# A nanobody against a Photobacterium metal-binding protein

The surface this nanobody covers on its target, a metal-binding protein from Photobacterium, runs across helices, a strand and neighbouring loops, mixing hydrophobic side chains with polar and charged ones. Every structure and binding effect described here is computed, and none is measured.

Target sequence: MNTFHAHDILNLLIESDTPYTLATLKTEVVDKFGADATFYTCKLKDLSIEQLLQFFVEKNKVTINDDIVTANIANMCHH

Starting nanobody: QVKLQESGGGLVQPGGSLRLSCASSVPLSSFVILGWYRQAPGKQRELVAGILGRSDPFYADSVKGRFTISRDDAKNTVFLQMNSLTTEDTAVYYCNAIRQYGGLTERYWGQGTQVTVSS

Computed backbone of the complex, before any changes:
Amino acid sequence: MNTFHAHDILNLLIESDTPYTLATLKTEVVDKFGADATFYTCKLKDLSIEQLLQFFVEKNKVTINDDIVTANIANMCHH
Amino acid sequence: QVKLQESGGGLVQPGGSLRLSCASSVPLSSFVILGWYRQAPGKQRELVAGILGRSDPFYADSVKGRFTISRDDAKNTVFLQMNSLTTEDTAVYYCNAIRQYGGLTERYWGQGTQVTVSS
């Protein structure tokens, strides 16, 4: 079973010193989580990495510009 | 204002093929996600295929190997090639696009095109 919480991908983006492209992010996700990894949120399950990124874009948690994937930190942190 | 217009739907026999088109009133490069959804009678709208950024098509499991999403930036048009159709593919097909602009995310839908697979 290779299912992981969606926030693990956000953490990967936030903690990286080097910007990810879509291609390098997908390679890192395969290396870290496995080729068949799926992701879940509170409401959604069995998402591929592409479906998860679409969800993040829809929720404005991630911006993709010229294939560069950036986490929108201001939209994630709130106390 | 962004407008999306689907075409290419129709009646087809099982095992047949159709190619759907979605014309955009703005350059496709203005969108971060392009996609096709479908809605069968009595069912929720579901993802069929998408393109994330410029390079990564993705598909629902039910259509992998049979459907291909593509784009022609010169024509501002997204395509869905549908092969090996079955009656389970009968639905209204909707073009969808998502733009990220000025810190906002905007989603656009076409009006839909009917695909009917019947003997």

Residues are numbered sequentially along each chain, without an antibody numbering scheme. Target residues are marked as such; all others belong to the binder.

At the start, CDR2 lies against target L22, K26 and the helix bearing E50, L53 and Q54. CDR3 covers target V57, E58 and N60, and its Q100 hydrogen-bonds to the backbone of target V62 and I64. Each variant is compared with its parent, the best design so far, which stays in place unless a variant beats it.

## 1. L52F, G53E, G103R

Problem: What do L52F, G53E and G103R do together?

Solution: The modelled interaction gets weaker. F52 keeps the leucine's partners, and R103 keeps the backbone hydrogen bond to target N60. E53 finds no steady partner, while R54 loses its backbone bond to target D67. Placing an acid near that aspartate may contribute.

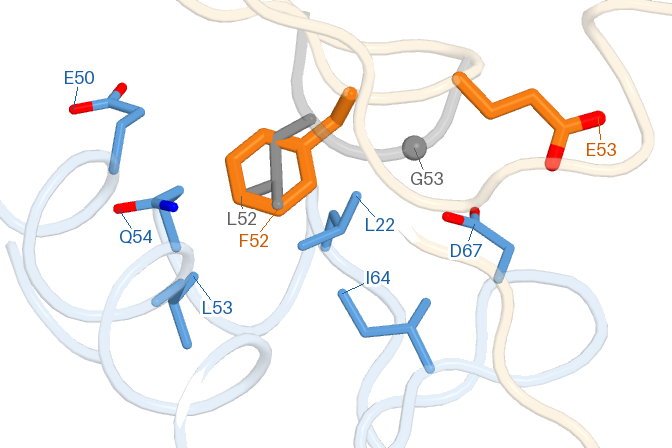
L52F and G53E near target L22, E50, L53, I64 and D67, with old side chains gray, new ones orange and target residues blue. These views use one predicted model apiece and draw its polar contacts as dashes; the discussion ignores those that don't recur across predictions.

## 2. G53L, D56E, G103E

Problem: How does the parent respond to G53L, D56E and G103E?

Solution: The set is predicted to impair binding. L53 gains packing on target I64 and D67, and E103 reaches target N72. However, position 56 loses its salt bridge to target K26, R54 its bond to target D67, and T105 its bond to the backbone of target V57.

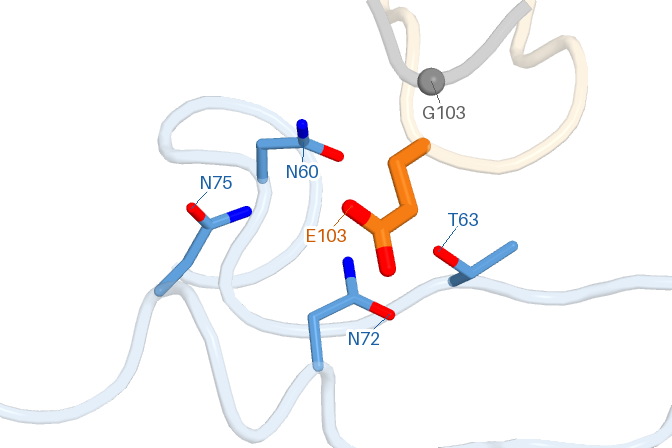
G103E with target N60, T63, N72 and N75.

## 3. T105S

Problem: What follows when T105S removes a methyl group in CDR3?

Solution: The substitution is predicted to be tolerated. Serine loses the packing on target V57 and the bond to target N60, but still hydrogen-bonds to the backbone of target V57. The hydroxyl seems to matter more than the methyl.

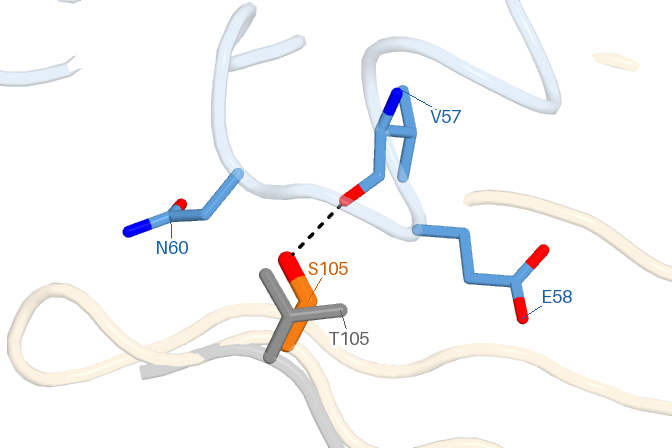
T105S with target V57, E58 and N60.

## 4. G53I

Problem: What does G53I do by itself?

Solution: It is predicted to be damaging. Isoleucine, like the glycine, only grazes the target. Meanwhile L52 leaves target L22, R54 loses its bond to target D67, and D56 its salt bridge to target K26. The loop probably needs glycine's small size or backbone freedom to seat these neighbours.

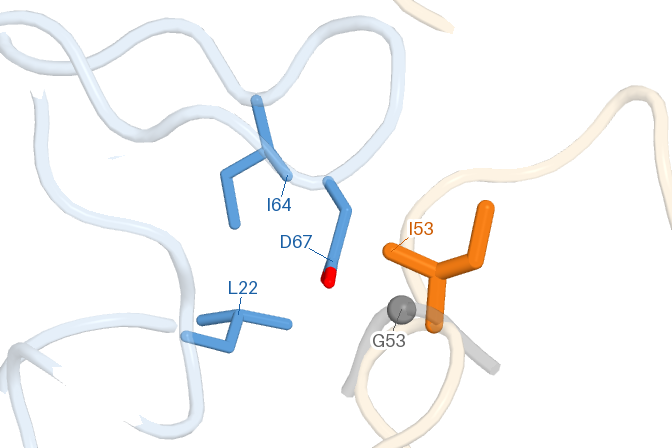
G53I with target L22, I64 and D67.

## 5. S55I, D56E, T105S

Problem: Where does combining S55I, D56E and T105S lead?

Solution: Predicted binding is about unchanged. I55 merely brushes target D67, and S105 keeps both of the threonine's hydrogen bonds. E56 retains the salt bridge to target K26 but comes close to the like charge of target E50.

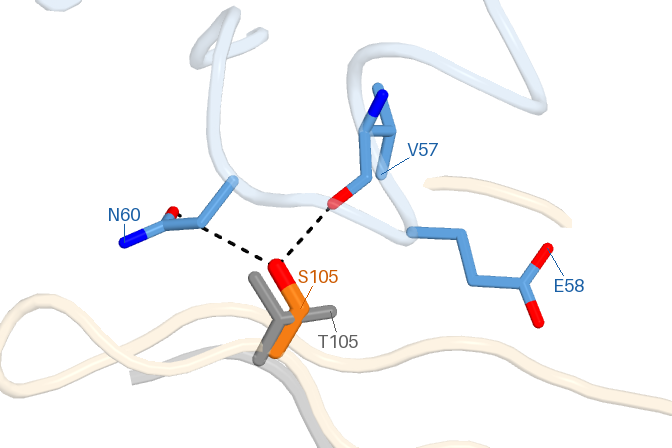
T105S beside target V57, E58 and N60.

## 6. V32L, G53F, T105R

Problem: How does the interface take V32L, G53F and T105R?

Solution: The modelled interaction gets much weaker, and no reliable pose emerges. In the parent, V32 rests on target I64 and T105 fits against target V57, E58 and N60. All three replacements are larger, so crowding is plausible, though the responsible one is unknown.

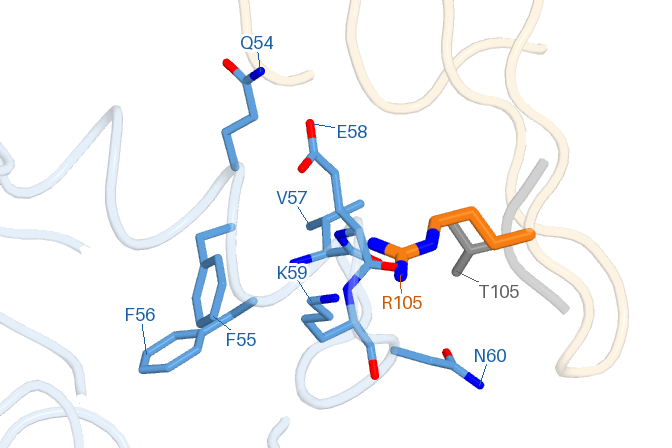
T105R overlaid on the parent's pose, with target Q54 through N60.

## 7. D56T

Problem: What happens when D56T exchanges an acid for a small neutral residue?

Solution: It is predicted to improve binding, and this variant becomes the parent. The salt bridge to target K26 disappears, and threonine only skims target L22 and E50, so the contacts do not explain the gain. Perhaps shedding a negative charge near target E50 outweighs an exposed salt bridge.

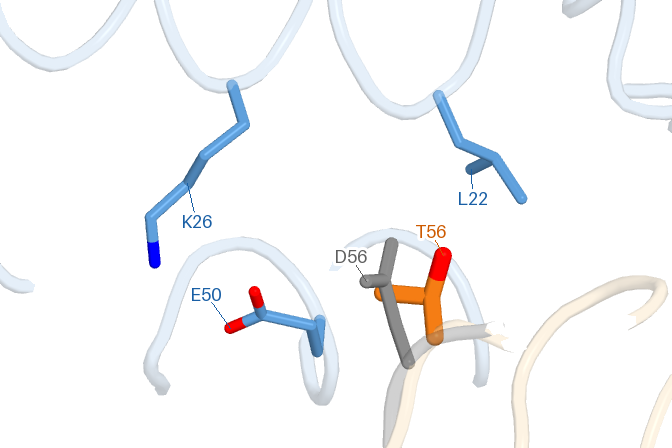
D56T with target L22, K26 and E50.

## 8. G53H, F58I, T105S

Problem: What comes of G53H, F58I and T105S?

Solution: They are predicted to be severely damaging. H53 packs on target L22, I64 and D67, but R54 again loses its backbone bond. Both I58 and L52 lose contact with target E50, and Y37 no longer bonds to target Q54. Since T105S was tolerated alone, suspicion falls on the other two.

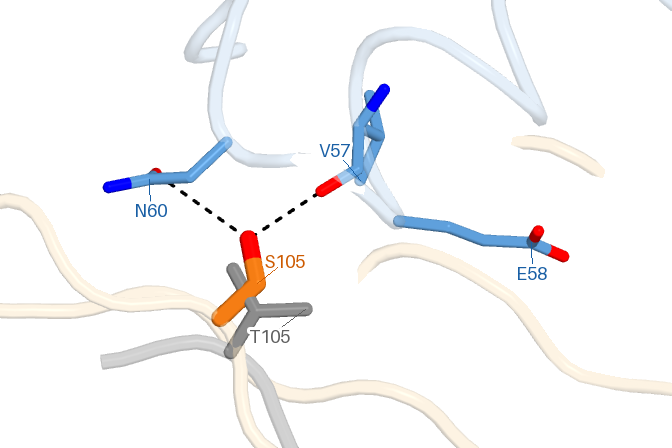
T105S near target V57, E58 and N60.

## 9. R54M, T56I, F58L, L104Y

Problem: How do R54M, T56I, F58L and L104Y fare as a group?

Solution: Predicted binding falls sharply. In this parent, R54 makes a salt bridge with target D66 and a backbone bond to target D67; methionine keeps neither. I56 packs on target L22 and E50, L58 keeps the phenylalanine's partners, and Y104 stays peripheral. Losing the arginine beside an acidic loop may be part of the cost.

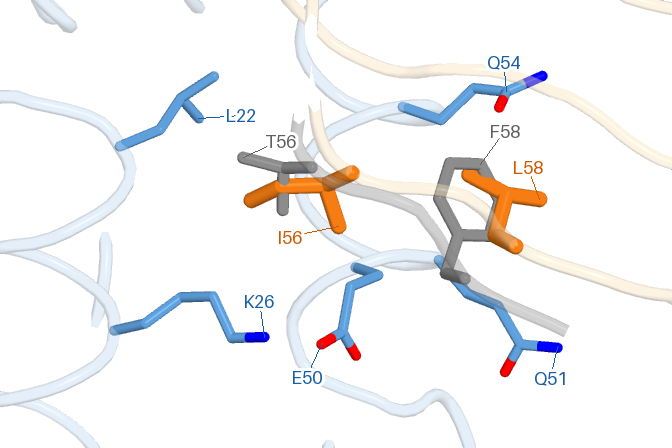
F58L and T56I with target L22, K26, E50, Q51 and Q54.

## 10. Y101R, T105S, R107Q

Problem: What is the effect of Y101R, T105S and R107Q in CDR3?

Solution: The modelled interaction gets stronger, and all three are carried forward. S105 adds a backbone bond to target N60 as G103 loses one. Q107 gives up the salt bridge to target E58, which now accepts a hydrogen bond from Y37, and I98 gains packing on target V57. R101, like the tyrosine, has no steady contact. The credit cannot be assigned to one substitution.

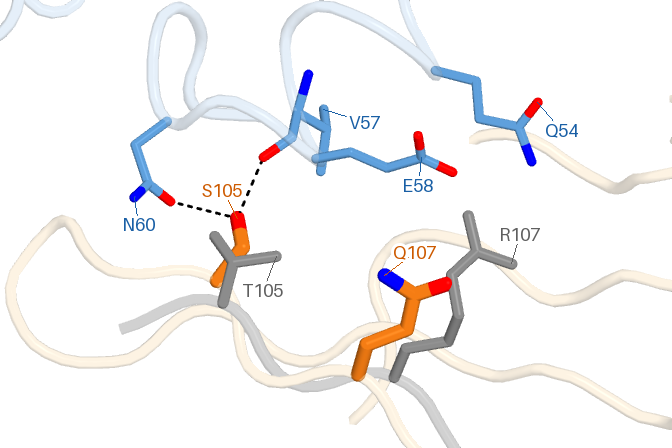
T105S and R107Q with target Q54, V57, E58 and N60.

## 11. S55D

Problem: Does the negative charge of S55D make a difference?

Solution: It is predicted to be tolerated. Serine had no steady contact, and aspartate lies near the like-charged target D67. Water may screen the repulsion at this edge.

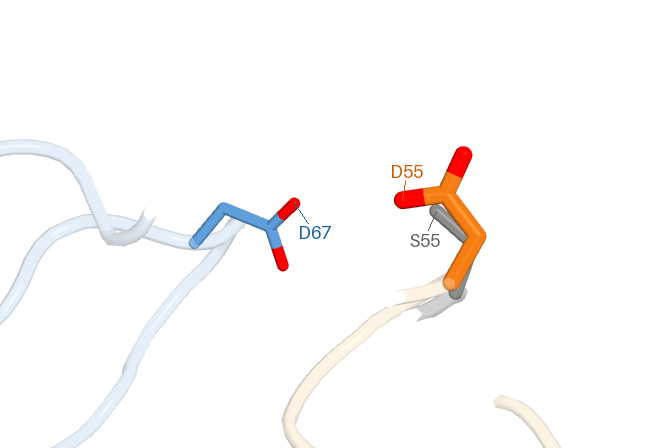
S55D with target D67.

## 12. S30N

Problem: What does S30N change in CDR1?

Solution: The modelled interaction stays about the same. Neither polar side chain makes steady contact with the target.

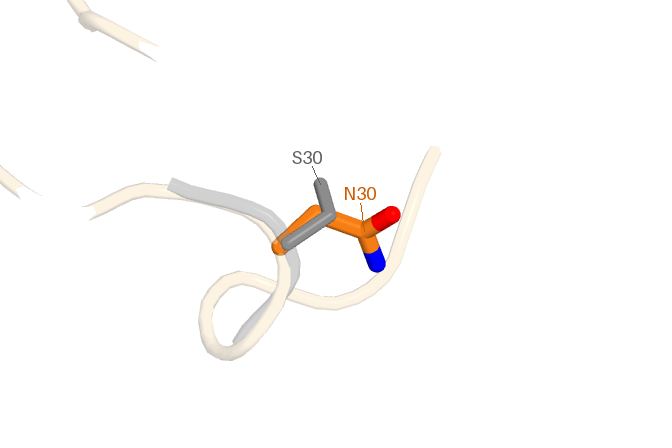
S30N, with no target residue close enough to draw.

## 13. P57T

Problem: How does CDR2 respond to P57T?

Solution: Predicted binding hardly moves. Neither residue engages the target, and the loop apparently does not depend on proline's rigidity.

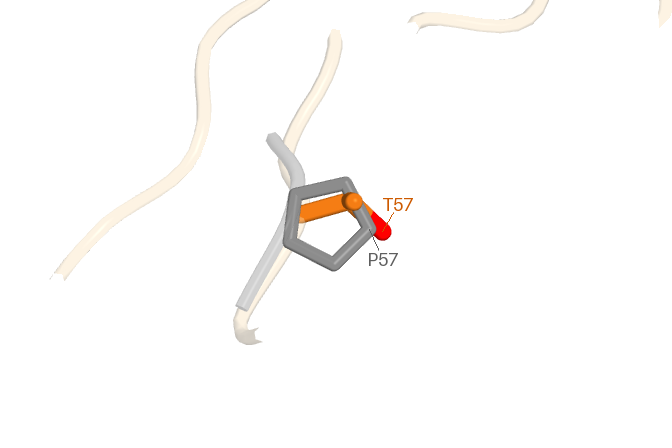
P57T, with no target residue within drawing range.

## 14. F58L

Problem: What does F58L do on its own?

Solution: It is predicted to impair binding. Phenylalanine spans target E50, Q51 and Q54, whereas leucine loses the packing on target Q51. A new backbone bond from Y59 to that glutamine does not compensate. A broad, flat ring probably covers this helix face better.

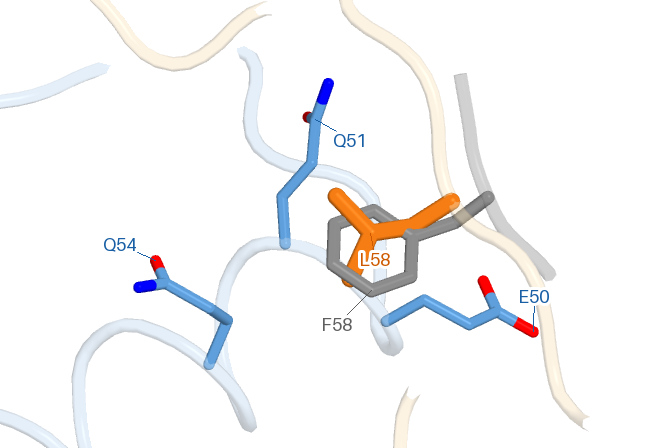
F58L with target E50, Q51 and Q54.

## 15. L52S

Problem: What results when L52S introduces a small polar side chain?

Solution: The substitution is predicted to be highly damaging, leaving no dependable pose. Leucine packs among target L22, L53 and E50. Serine presumably cannot fill this largely hydrophobic space, which points to L52 as an anchor.

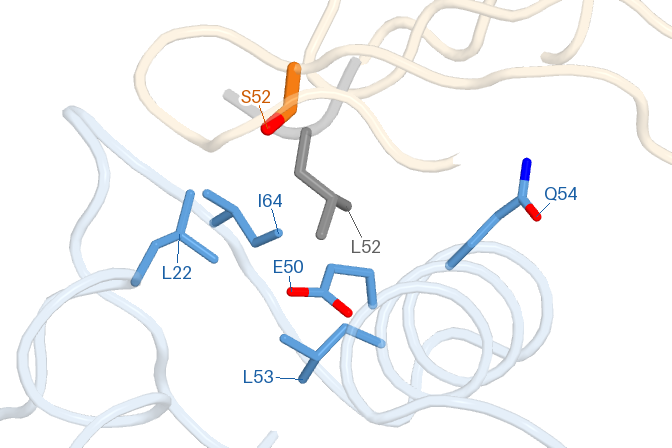
L52S overlaid on the parent's pose, with target L22, E50, L53, Q54 and I64.

## 16. I33V, S55D, P57T, Y59N

Problem: How do I33V, S55D, P57T and Y59N act together?

Solution: The combination is predicted to be advantageous and becomes the parent. V33 stays on target V57 but releases target Q54, against which L47 and L52 now pack. G103 regains its bond to target N60, while S105 loses its backbone bond there and Y37 its bond to target E58. N59, like the tyrosine, hardly reaches target Q51. S55D and P57T were each neutral alone, so I33V, Y59N or the combination may be responsible.

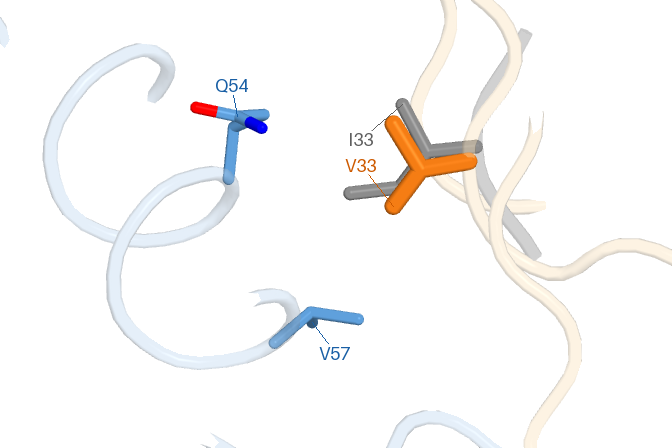
I33V with target Q54 and V57.

## 17. R54G, F58M, S105P

Problem: What do R54G, F58M and S105P bring?

Solution: The modelled interaction gets far weaker. M58 keeps the ring's partners, but G54 loses the bond to target D67. Proline, lacking both a hydroxyl and a backbone NH, makes neither of serine's bonds to target V57 and N60. Both loops thus lose polar attachments, a likely cause.

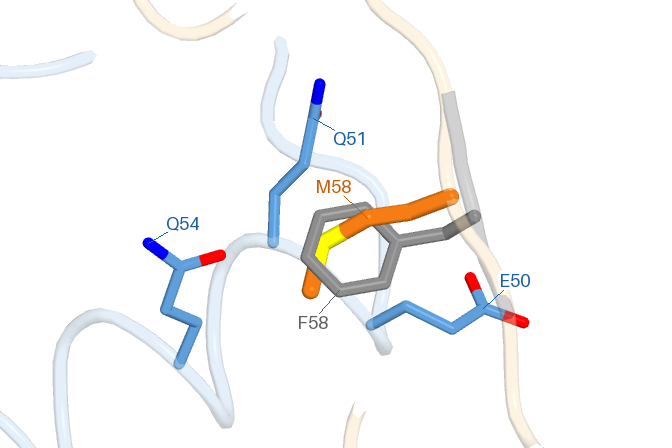
F58M with target E50, Q51 and Q54.

## 18. G53E, T56W, G103R, S105D

Problem: What follows from G53E, T56W, G103R and S105D?

Solution: They are predicted to impair binding greatly, and the pose becomes uncertain. In the parent, G53 and T56 lightly touch the target, while G103 and S105 bond to target N60. Added bulk may crowd these sites, and the new acids would lie near target D67 and E58.

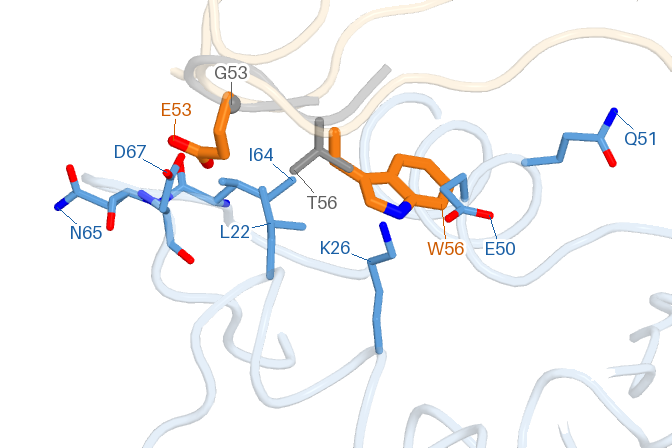
T56W and G53E overlaid on the parent's pose, with target L22, K26, E50, Q51, I64 and D67.

## 19. R54D, I98M, L104S, S105L

Problem: How does the design fare with R54D, I98M, L104S and S105L?

Solution: Predicted binding drops steeply, with no trustworthy pose. R54D reverses a charge beside target D67, S105L removes a hydrogen-bonding hydroxyl, and I98M alters a residue packed on target V57 and E58. L104 was peripheral. Their separate effects are unresolved.

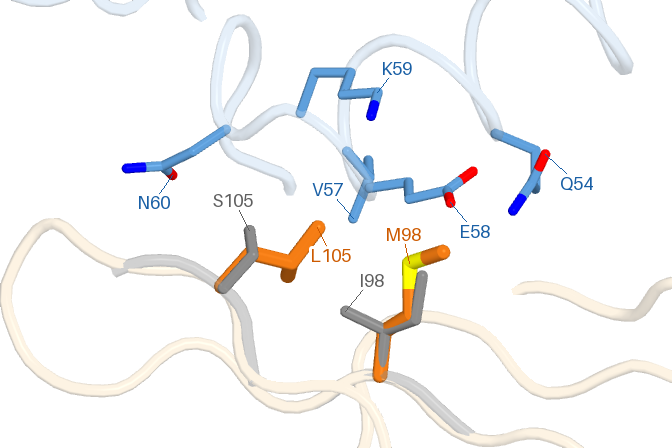
S105L and I98M overlaid on the parent's pose, with target Q54, V57, E58, K59 and N60.

## What this target wants from a binder

The best design is variant 16, which carries I33V, S55D, D56T, P57T, Y59N, Y101R, T105S and R107Q. It has a confidently modelled interface and is predicted to bind far better than the start.

Final nanobody: QVKLQESGGGLVQPGGSLRLSCASSVPLSSFVVLGWYRQAPGKQRELVAGILGRDTTFNADSVKGRFTISRDDAKNTVFLQMNSLTTEDTAVYYCNAIRQRGGLSEQYWGQGTQVTVSS

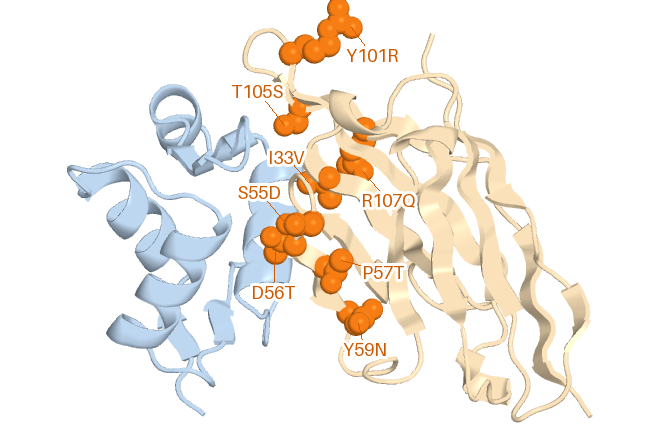
The final complex, with the target pale blue, the binder pale orange and side chains that differ from the start as orange spheres.

In CDR2, the predictions favor hydrophobic leucine at 52 against target L22 and L53, and an aromatic ring at 58 across target E50, Q51 and Q54. They favor glycine at 53 and neutral threonine over aspartate at 56. Arginine at 54 bonds through its backbone to target D67; every variant replacing it fares much worse, though none does so alone.

In CDR3, they favor a small hydroxyl-bearing residue at 105, serine or threonine, bonding to target N60 and the backbone of target V57. Q100 bonds to the target strand, V32 packs on target I64, V33 and I98 pack on target V57, and framework Y37 and L47 meet target Q54, although these roles are not tested individually.

Positions 30, 55 and 57 accept the substitutions tried singly, and the salt bridges to target K26 and E58 appear dispensable. The predictions argue against adding a side chain at 53, making 52 small and polar, trading away the ring at 58 and, less certainly, removing the hydroxyl at 105.